# Learning binder design on a Vibrio RNA 2',3'-cyclic phosphodiesterase

Target phosphodiesterase: MRLFFSLTFDNATKRDLATYQELLCAHGYNGRNTRQDNLHLTLAFIGECTDEHQQKLIDILHQLHSGCDTLRIDRLGSFRQKRSHLIWLGFGNNRALMRVQRELNSALKSQNFPSESKNYTPHITLLRHAIGHASLKEIHIKPRNIHVHSIALMESVYRENKLVYHVVDEIVQ

Starting minibinder: MTEEELRKEIEELLYEIYKQNHYEFPDSKIGVEMQDRVAKAPKGDKKLRKLFVEFLKELSADELEELYDELL

Predicted structure:
């Protein structure tokens, strides 16, 4: 099974996050939206795991001391592709988030699991293959707080030509 | 574009994705497989590029075109 660690959001928050996809469309961006059910913030990608490895990852999850109950959305960002962009939401005042990620990353390293590099950029992916004419800097978003539902170990399953995410285990925030 | 030229172009595009954020590969079946291999690979630019080269040799011409379109 393919596993990753994530911050998760409740359905009301995911609906709020989807309004940023509508904002991008209104400013002339076209691309492939992240499905509302799939809106998340990845903390660490692990990949294909055995049942033994899954149990160790569950143990790591439950041993975390730090938490993150709130995120402050304050910007749009992008990762470059050749002719398109991946557009995402970024966060200000992210000390709690980074503390959780660093603790998780250290625990993963100590048990020889995949861990994130020093270039980790916390983000919620909104739109892939995005093409548009306006600069993202011209699209103003008002800073707002959103509630984090959980820190979770997630399973990624490719089913019926789309990715589906399932919670394996979680620590509610 | 020849298959060899296409593989080289795809290798550079995958490397650029990894340099920005190594878990945001395409979310297709091919992209998911690449992501899994990168996650488990030894770290290092030469090792990563060798992994990309070897992965791309496993793909058919149609799969190469599909992956290329996803990286544009």
């Amino acid at each position: 099974m393919r596993l990753f660690f994530s911050l998760t959001f409740d359905n009301a928050t995911k609906r709020d996050l989807a309004t940023y996809q509508e904002l991008l469309c209104a400013h002339g961006y076209n691309g492939r939206n992240t499905r509302q059910d799939n809106l998340h913030l990845t903390l660490a990608f692990i990949g294909e795991c055995t049942d033994e490895h899954q149990q160790k990852l569950i143990d790591i999850l439950h041993q975390l001391h730090s938490g993150c109950d709130t995120l402050r959305i304050d910007r749009l960002g992008s990762f470059r592709q050749k002719r398109s962009h991946l557009i995402w939401l970024g966060f200000g005042n992210n000390r709690a988030l980074m503390r959780v990620q660093r603790e998780l990353n250290s625990a993963l390293k100590s048990q020889n699991f995949p861990s994130e590099s020093k270039n980790y950029t916390p983000h919620i992916t909104l739109l892939r293959h995005a093409i548009g004419h306006a600069s993202l800097k011209e699209i103003h978003i008002k800073p707002r707080n959103i509630h984090v539902h959980s820190i979770a170990l997630m399973e990624s399953v490719y089913r019926e030509n789309k990715l589906v995410y399932h919670v394996v285990d979680e620590i509610v925030q | 574009m020849t298959e060899e030229e296409l593989r080289k172009e795809i290798e550079e595009l995958l490397y650029e994705i990894y340099k920005q954020n190594h878990y945001e590969f395409p979310d297709s079946k091919i992209g998911v497989e690449m992501q899994d291999r990168v996650a488990k690979a030894p770290k290092g630019d030469k090792k990563l590029r060798k992994l990309f080269v070897e992965f791309l040799k496993e793909l058919s011409a149609d799969e190469l075109e599909e992956l290329y379109d996803e990286l544009l």

All structures and binding effects described here are computational predictions, and none has been measured.

## 1. Y23D and E54A

In the model, do the binder mutations Y23D and E54A tighten or loosen the complex relative to the starting design, our first reference? They loosen it.

Y23, in a binder loop, rests against the target's T42, F45, E116 and Y120. Aspartate gives up that aromatic packing and brings a negative charge near E116, which probably explains the loss. Position 54, in helix 3, has no lasting target contact either way.

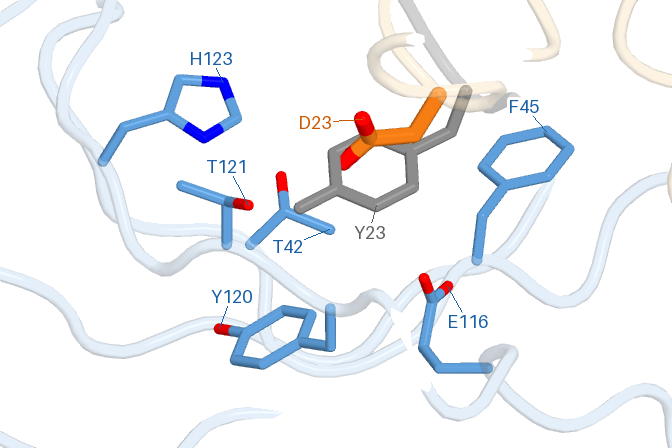
Y23D beside target T42, F45, E116 and Y120, with the old side chain gray, the new one orange and target residues blue. The close-ups each come from a single predicted structure, whose polar contacts are dashed; only those that persist from model to model count as bonds in the text.

## 2. L13E and Q20A

Is the L13E, Q20A variant a weaker or stronger partner for the target? Much weaker, the prediction suggests.

In the reference's helix 1, L13 lies against target K82, while Q20 packs on target F79 and R80 and hydrogen-bonds to the R80 backbone. The variant cannot be placed reliably. Losing leucine's nonpolar surface, glutamine's reach or both may be responsible.

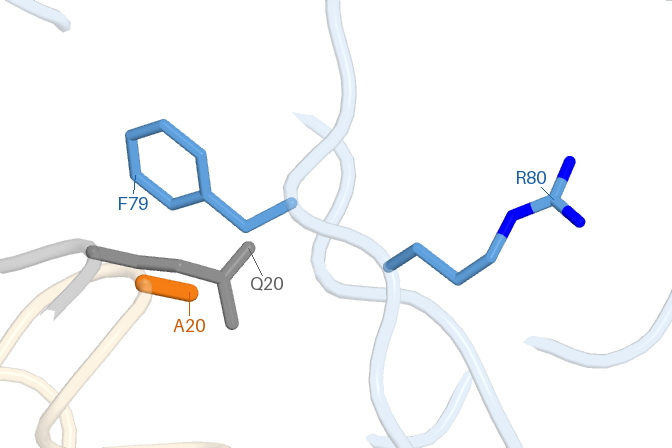
Q20A with target F79 and R80.

## 3. Q35M and Y68W

Is predicted binding preserved, improved or reduced following Q35M and Y68W? It is sharply reduced.

The binder's Q35, in helix 2, hydrogen-bonds to target R2 and leans on F45. Its Y68, in helix 4, hydrogen-bonds to target K82. Methionine lacks the amide and tryptophan the hydroxyl, but with no dependable model of the new complex, the cause stays uncertain.

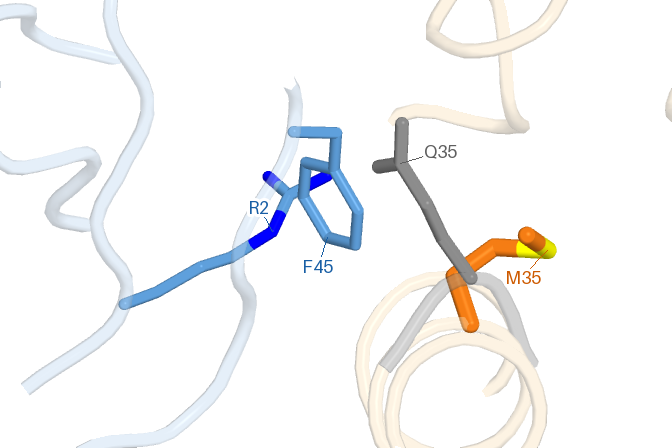
Q35M with target R2 and F45.

## 4. Q35M and A39L

Is the binder predicted to be worse than the reference after Q35M and A39L? Yes, far worse.

A39, a helical turn beyond Q35, sits against target F45 and P114, where leucine may be too bulky. Again no convincing arrangement emerges. Q35M is shared with the previous design and is therefore suspect, although it is never tested alone.

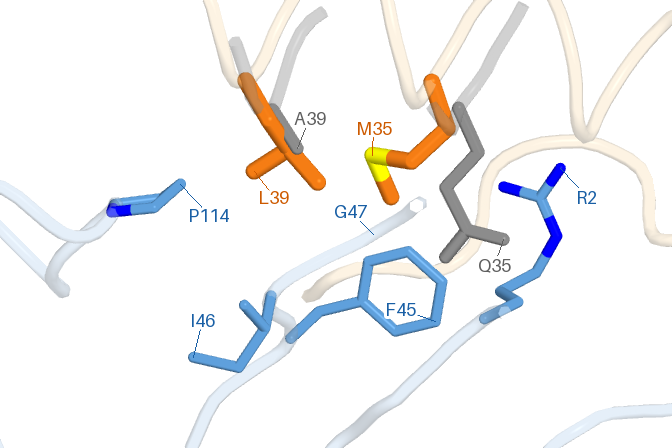
A39L and Q35M with target R2, F45 and P114.

## 5. H22P and D69E

Should we expect H22P and D69E to leave binding intact, or change it? The model has it changing for the better.

Binder H22 only grazes target E116, whereas proline packs against E116 and N119 and may stiffen the loop leading into Y23. In helix 4, E69 brushes target H129, which D69 does not steadily reach. Binder K43 also gains a salt bridge to E116. Binder Q35 loses its hydrogen bond to R2, so that bond seems dispensable. Proline is the likelier contributor, and both mutations enter the reference.

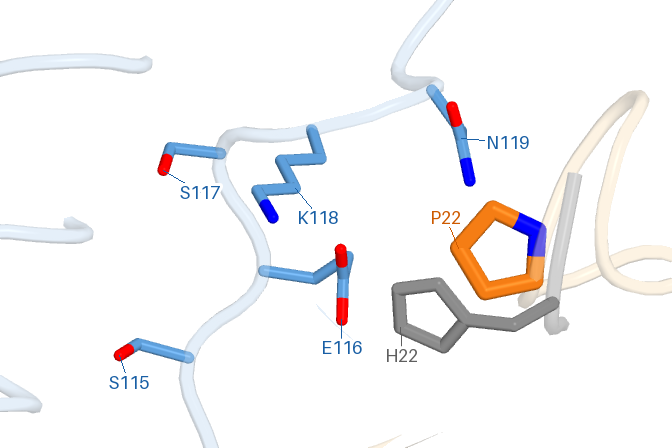
H22P beside the target loop from S115 to N119.

## 6. D36E and L72R

Can you tell whether D36E and L72R improve or worsen predicted binding? They worsen it greatly.

In helix 2, E36 keeps the contacts of D36 with target G47 and the E48 backbone. It adds a salt bridge to target R2 but brings its charge close to that of E48, and binder K40 stops packing on E48. At the binder's tail, L72 packs on target K82 and R83 and forms backbone-to-backbone hydrogen bonds with R83 and S84. Arginine loses the R83 packing and this pairing, perhaps because the loop is already positive.

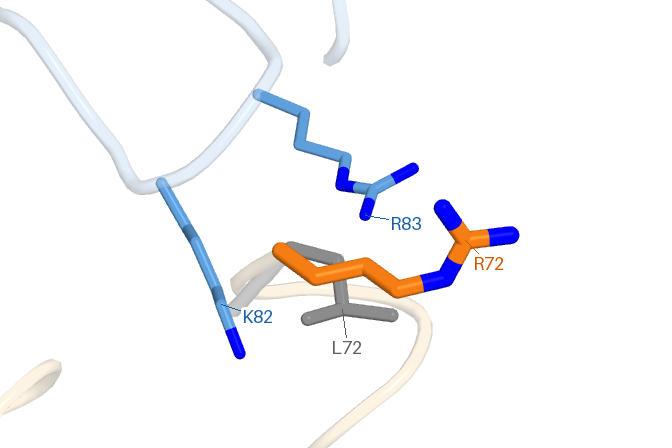
L72R with target K82 and R83.

## 7. K40E and E70N

Do K40E and E70N tighten or loosen the modelled complex? They loosen it considerably.

K40, in binder helix 2, lies along target E48 and hydrogen-bonds to its backbone. Glutamate hardly reaches E48, plausibly through charge repulsion, and binder D36 trades its bond to E48 for a salt bridge with R2. In helix 4, N70 retains the backbone hydrogen bond to target Q81 but removes a negative charge near a basic stretch of the target.

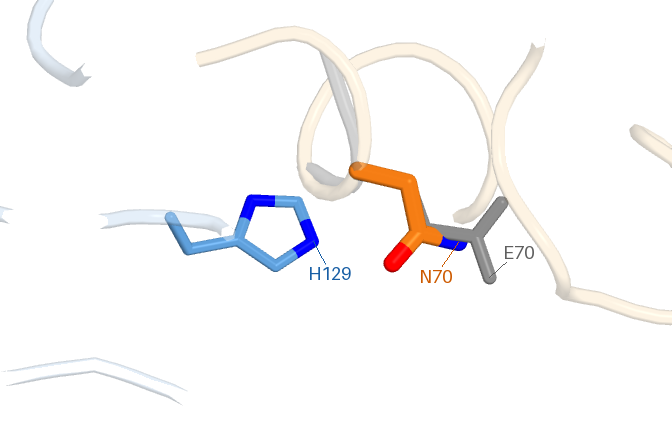
E70N with target H129.

## 8. V32A and D36E

Does the V32A, D36E variant make a weaker or stronger partner? A far weaker one, according to the model.

V32, in binder helix 2, packs against target R2 and L163, and alanine is probably too short to do so. The variant has no trustworthy placement, however, and D36E has appeared in another large loss, so either mutation could be at fault.

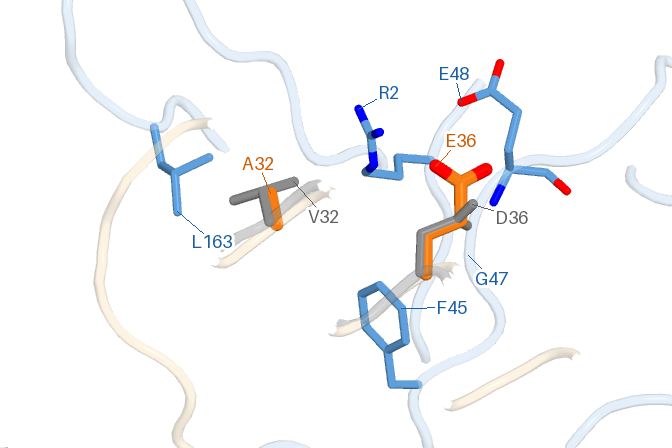
D36E and V32A, laid onto the earlier design's pose, with target R2, G47, E48 and L163.

## 9. K29S and L71Y

Following K29S and L71Y, is computed binding preserved, improved or reduced? Reduced, and by a lot.

K29, in binder helix 2, rests on target Y158, which serine may not reach. L71, in helix 4, only skims target Q81 and K82, and a larger ring could disturb the neighbouring tail. Both ideas are tentative because the model cannot settle on a bound position.

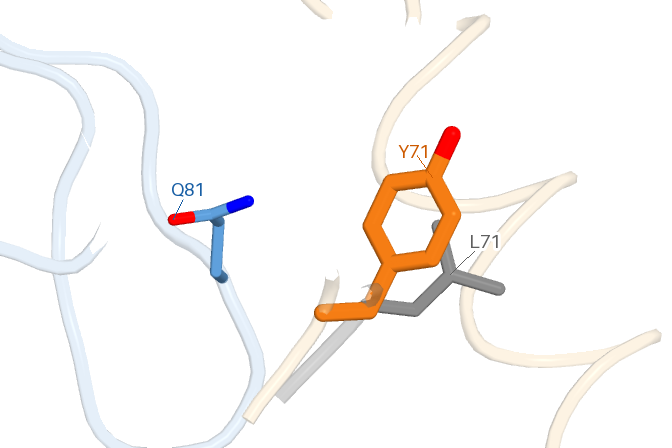
L71Y with target Q81.

## 10. E33I and L72R

With E33I and L72R, is this a worse binder than the reference? Yes, it is predicted to bind much worse.

Position 33, in helix 2, makes no stable target contact as either residue. R72 again loses the packing on R83 and the backbone pairing, and here its charge sits near that of target R83. Binder F25 gains a backbone hydrogen bond to target R128, evidently too little to compensate. The repeated disruption points toward L72R.

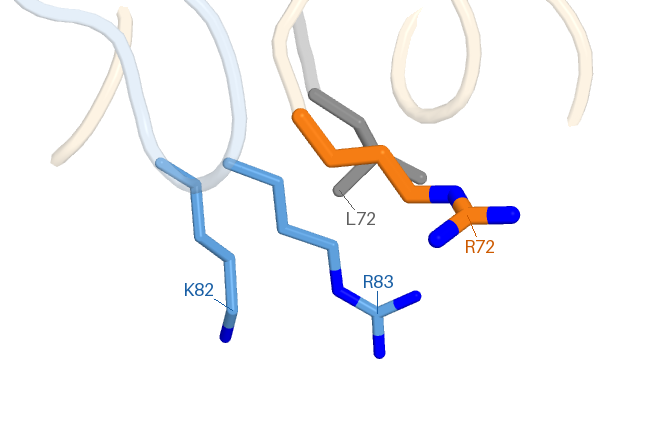
L72R alongside target K82 and R83.

## 11. L13A and K19V

Would you expect L13A and K19V, both in helix 1, to leave binding intact or change it? The prediction is a change for the worse.

A13 still touches target K82, and V19, like K19, only brushes target N119. Binder D27 stops packing on target R128, but new contacts appear, including a salt bridge from binder E16 to target R80. These contacts do not clearly explain the decline, though alanine offers less surface than leucine.

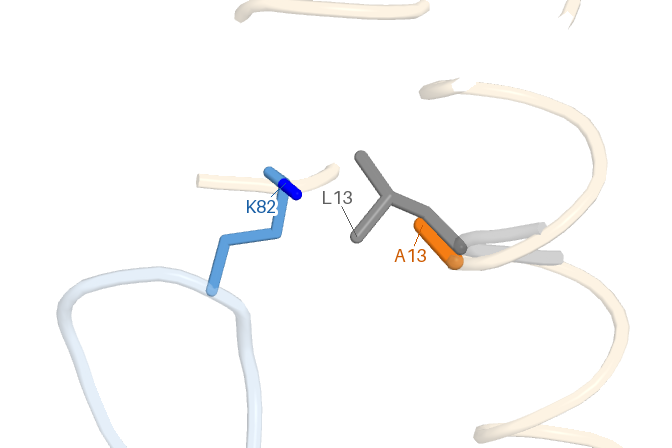
L13A with target K82.

## 12. N21F and K40R

Do N21F and K40R improve or worsen binding in the model? They worsen it.

In the binder loop, F21 leaves asparagine's partner, target F79, for W88, T121 and H123. Its bulk may displace its neighbours: binder P22 loses its packing on E116 and N119, and Q20 its bond to R80. R40 keeps the positive charge yet makes only glancing contact with target E48, suggesting that shape also matters there.

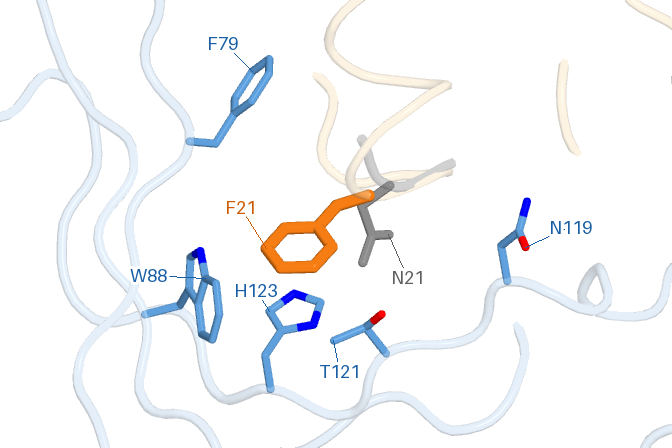
N21F with target F79, W88, T121 and H123.

## 13. Y18F and F25Q

Is the computed complex tightened or loosened by Y18F and F25Q? It is loosened.

Removing the hydroxyl from Y18, in binder helix 1, removes a hydrogen bond to target E116. In the loop, F25 has no consistent target contact, while Q25 hydrogen-bonds to target R2 and S156 and packs on F4, F45 and Y165. Binder E24, however, stops packing on target F79 and H123, and D36 loses its bond to E48. The new contacts seem to cost more than they bring.

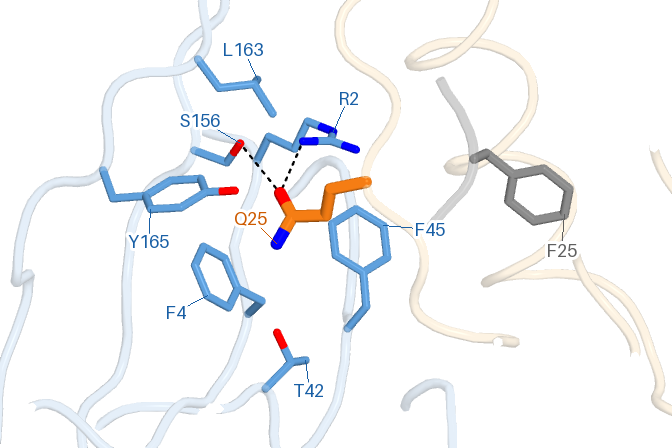
F25Q, with the old binder laid onto the new pose, among target R2, F4, F45, S156 and Y165.

## 14. V32Q and E70D

Is the V32Q, E70D variant a weaker or stronger partner? Stronger, the computation indicates.

Binder Q32 keeps valine's packing on target R2 and L163, and its amide adds a hydrogen bond to R2, a plausible source of the gain. D70 preserves both the negative charge and the backbone bond to target Q81. Binder D36 shifts from the E48 backbone to a salt bridge with R2, while K43 loses its bridge to E116. Both mutations join the reference.

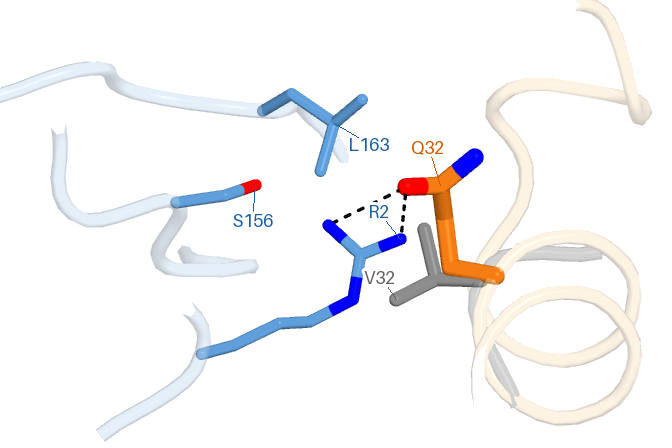
V32Q with target R2, S156 and L163.

## 15. D27E and L51V

Is modelled binding preserved, improved or reduced after D27E and L51V? It is improved.

In the binder loop, E27 retains the salt bridges to target R32 and R128 and also packs on L163, presumably thanks to its extra methylene. Binder D36 no longer lies near the like charge of target E48. Position 51, in helix 3, stays clear of the target, so any effect would be indirect. Both mutations are kept.

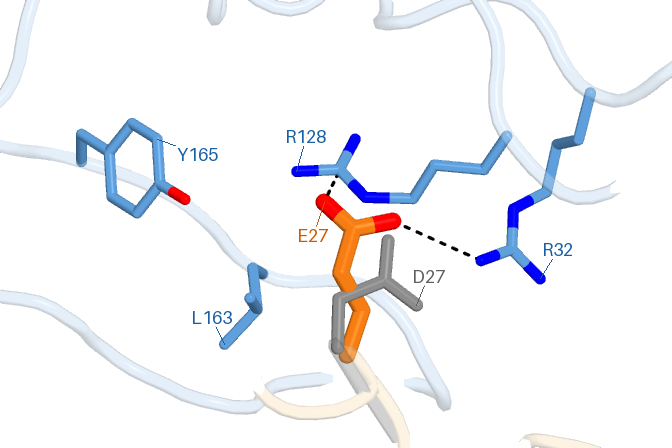
D27E with target R32, R128, L163 and Y165.

## What this target wants from a binder

The best design combines H22P, D27E, V32Q, L51V, D69E and E70D. It has a confidently modelled interface and is predicted to bind far better than the start.

Final sequence: MTEEELRKEIEELLYEIYKQNPYEFPESKIGQEMQDRVAKAPKGDKKLRKVFVEFLKELSADELEELYEDLL

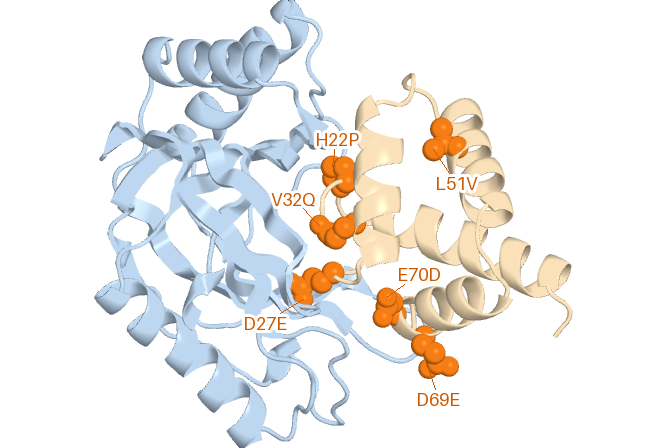
The final complex, with the target pale blue, the binder pale orange and side chains that differ from the start as orange spheres.

Although mutations always come in pairs, the predictions favor a recognizable pattern. The binder's central loop carries proline at 22, an aromatic at 23 against target F45 and Y120, and acids at 24 and 27 facing target R128. Binder E24, never varied, also hydrogen-bonds to target H123 and T125.

In helix 2, they favor glutamine at 32 and aspartate at 36 beside target R2, with K29, Q35, K40 and a small A39 retained. Around target F79 to S84, they favor keeping binder L13, Q20, Y68 and L72, with an acid at 70. Binder Y18 supplies a hydroxyl for target E116.

The predictions argue against like charges near target E48, E116 and R83, against extra bulk at binder positions 21, 39 and 71, and against new contacts that displace established ones.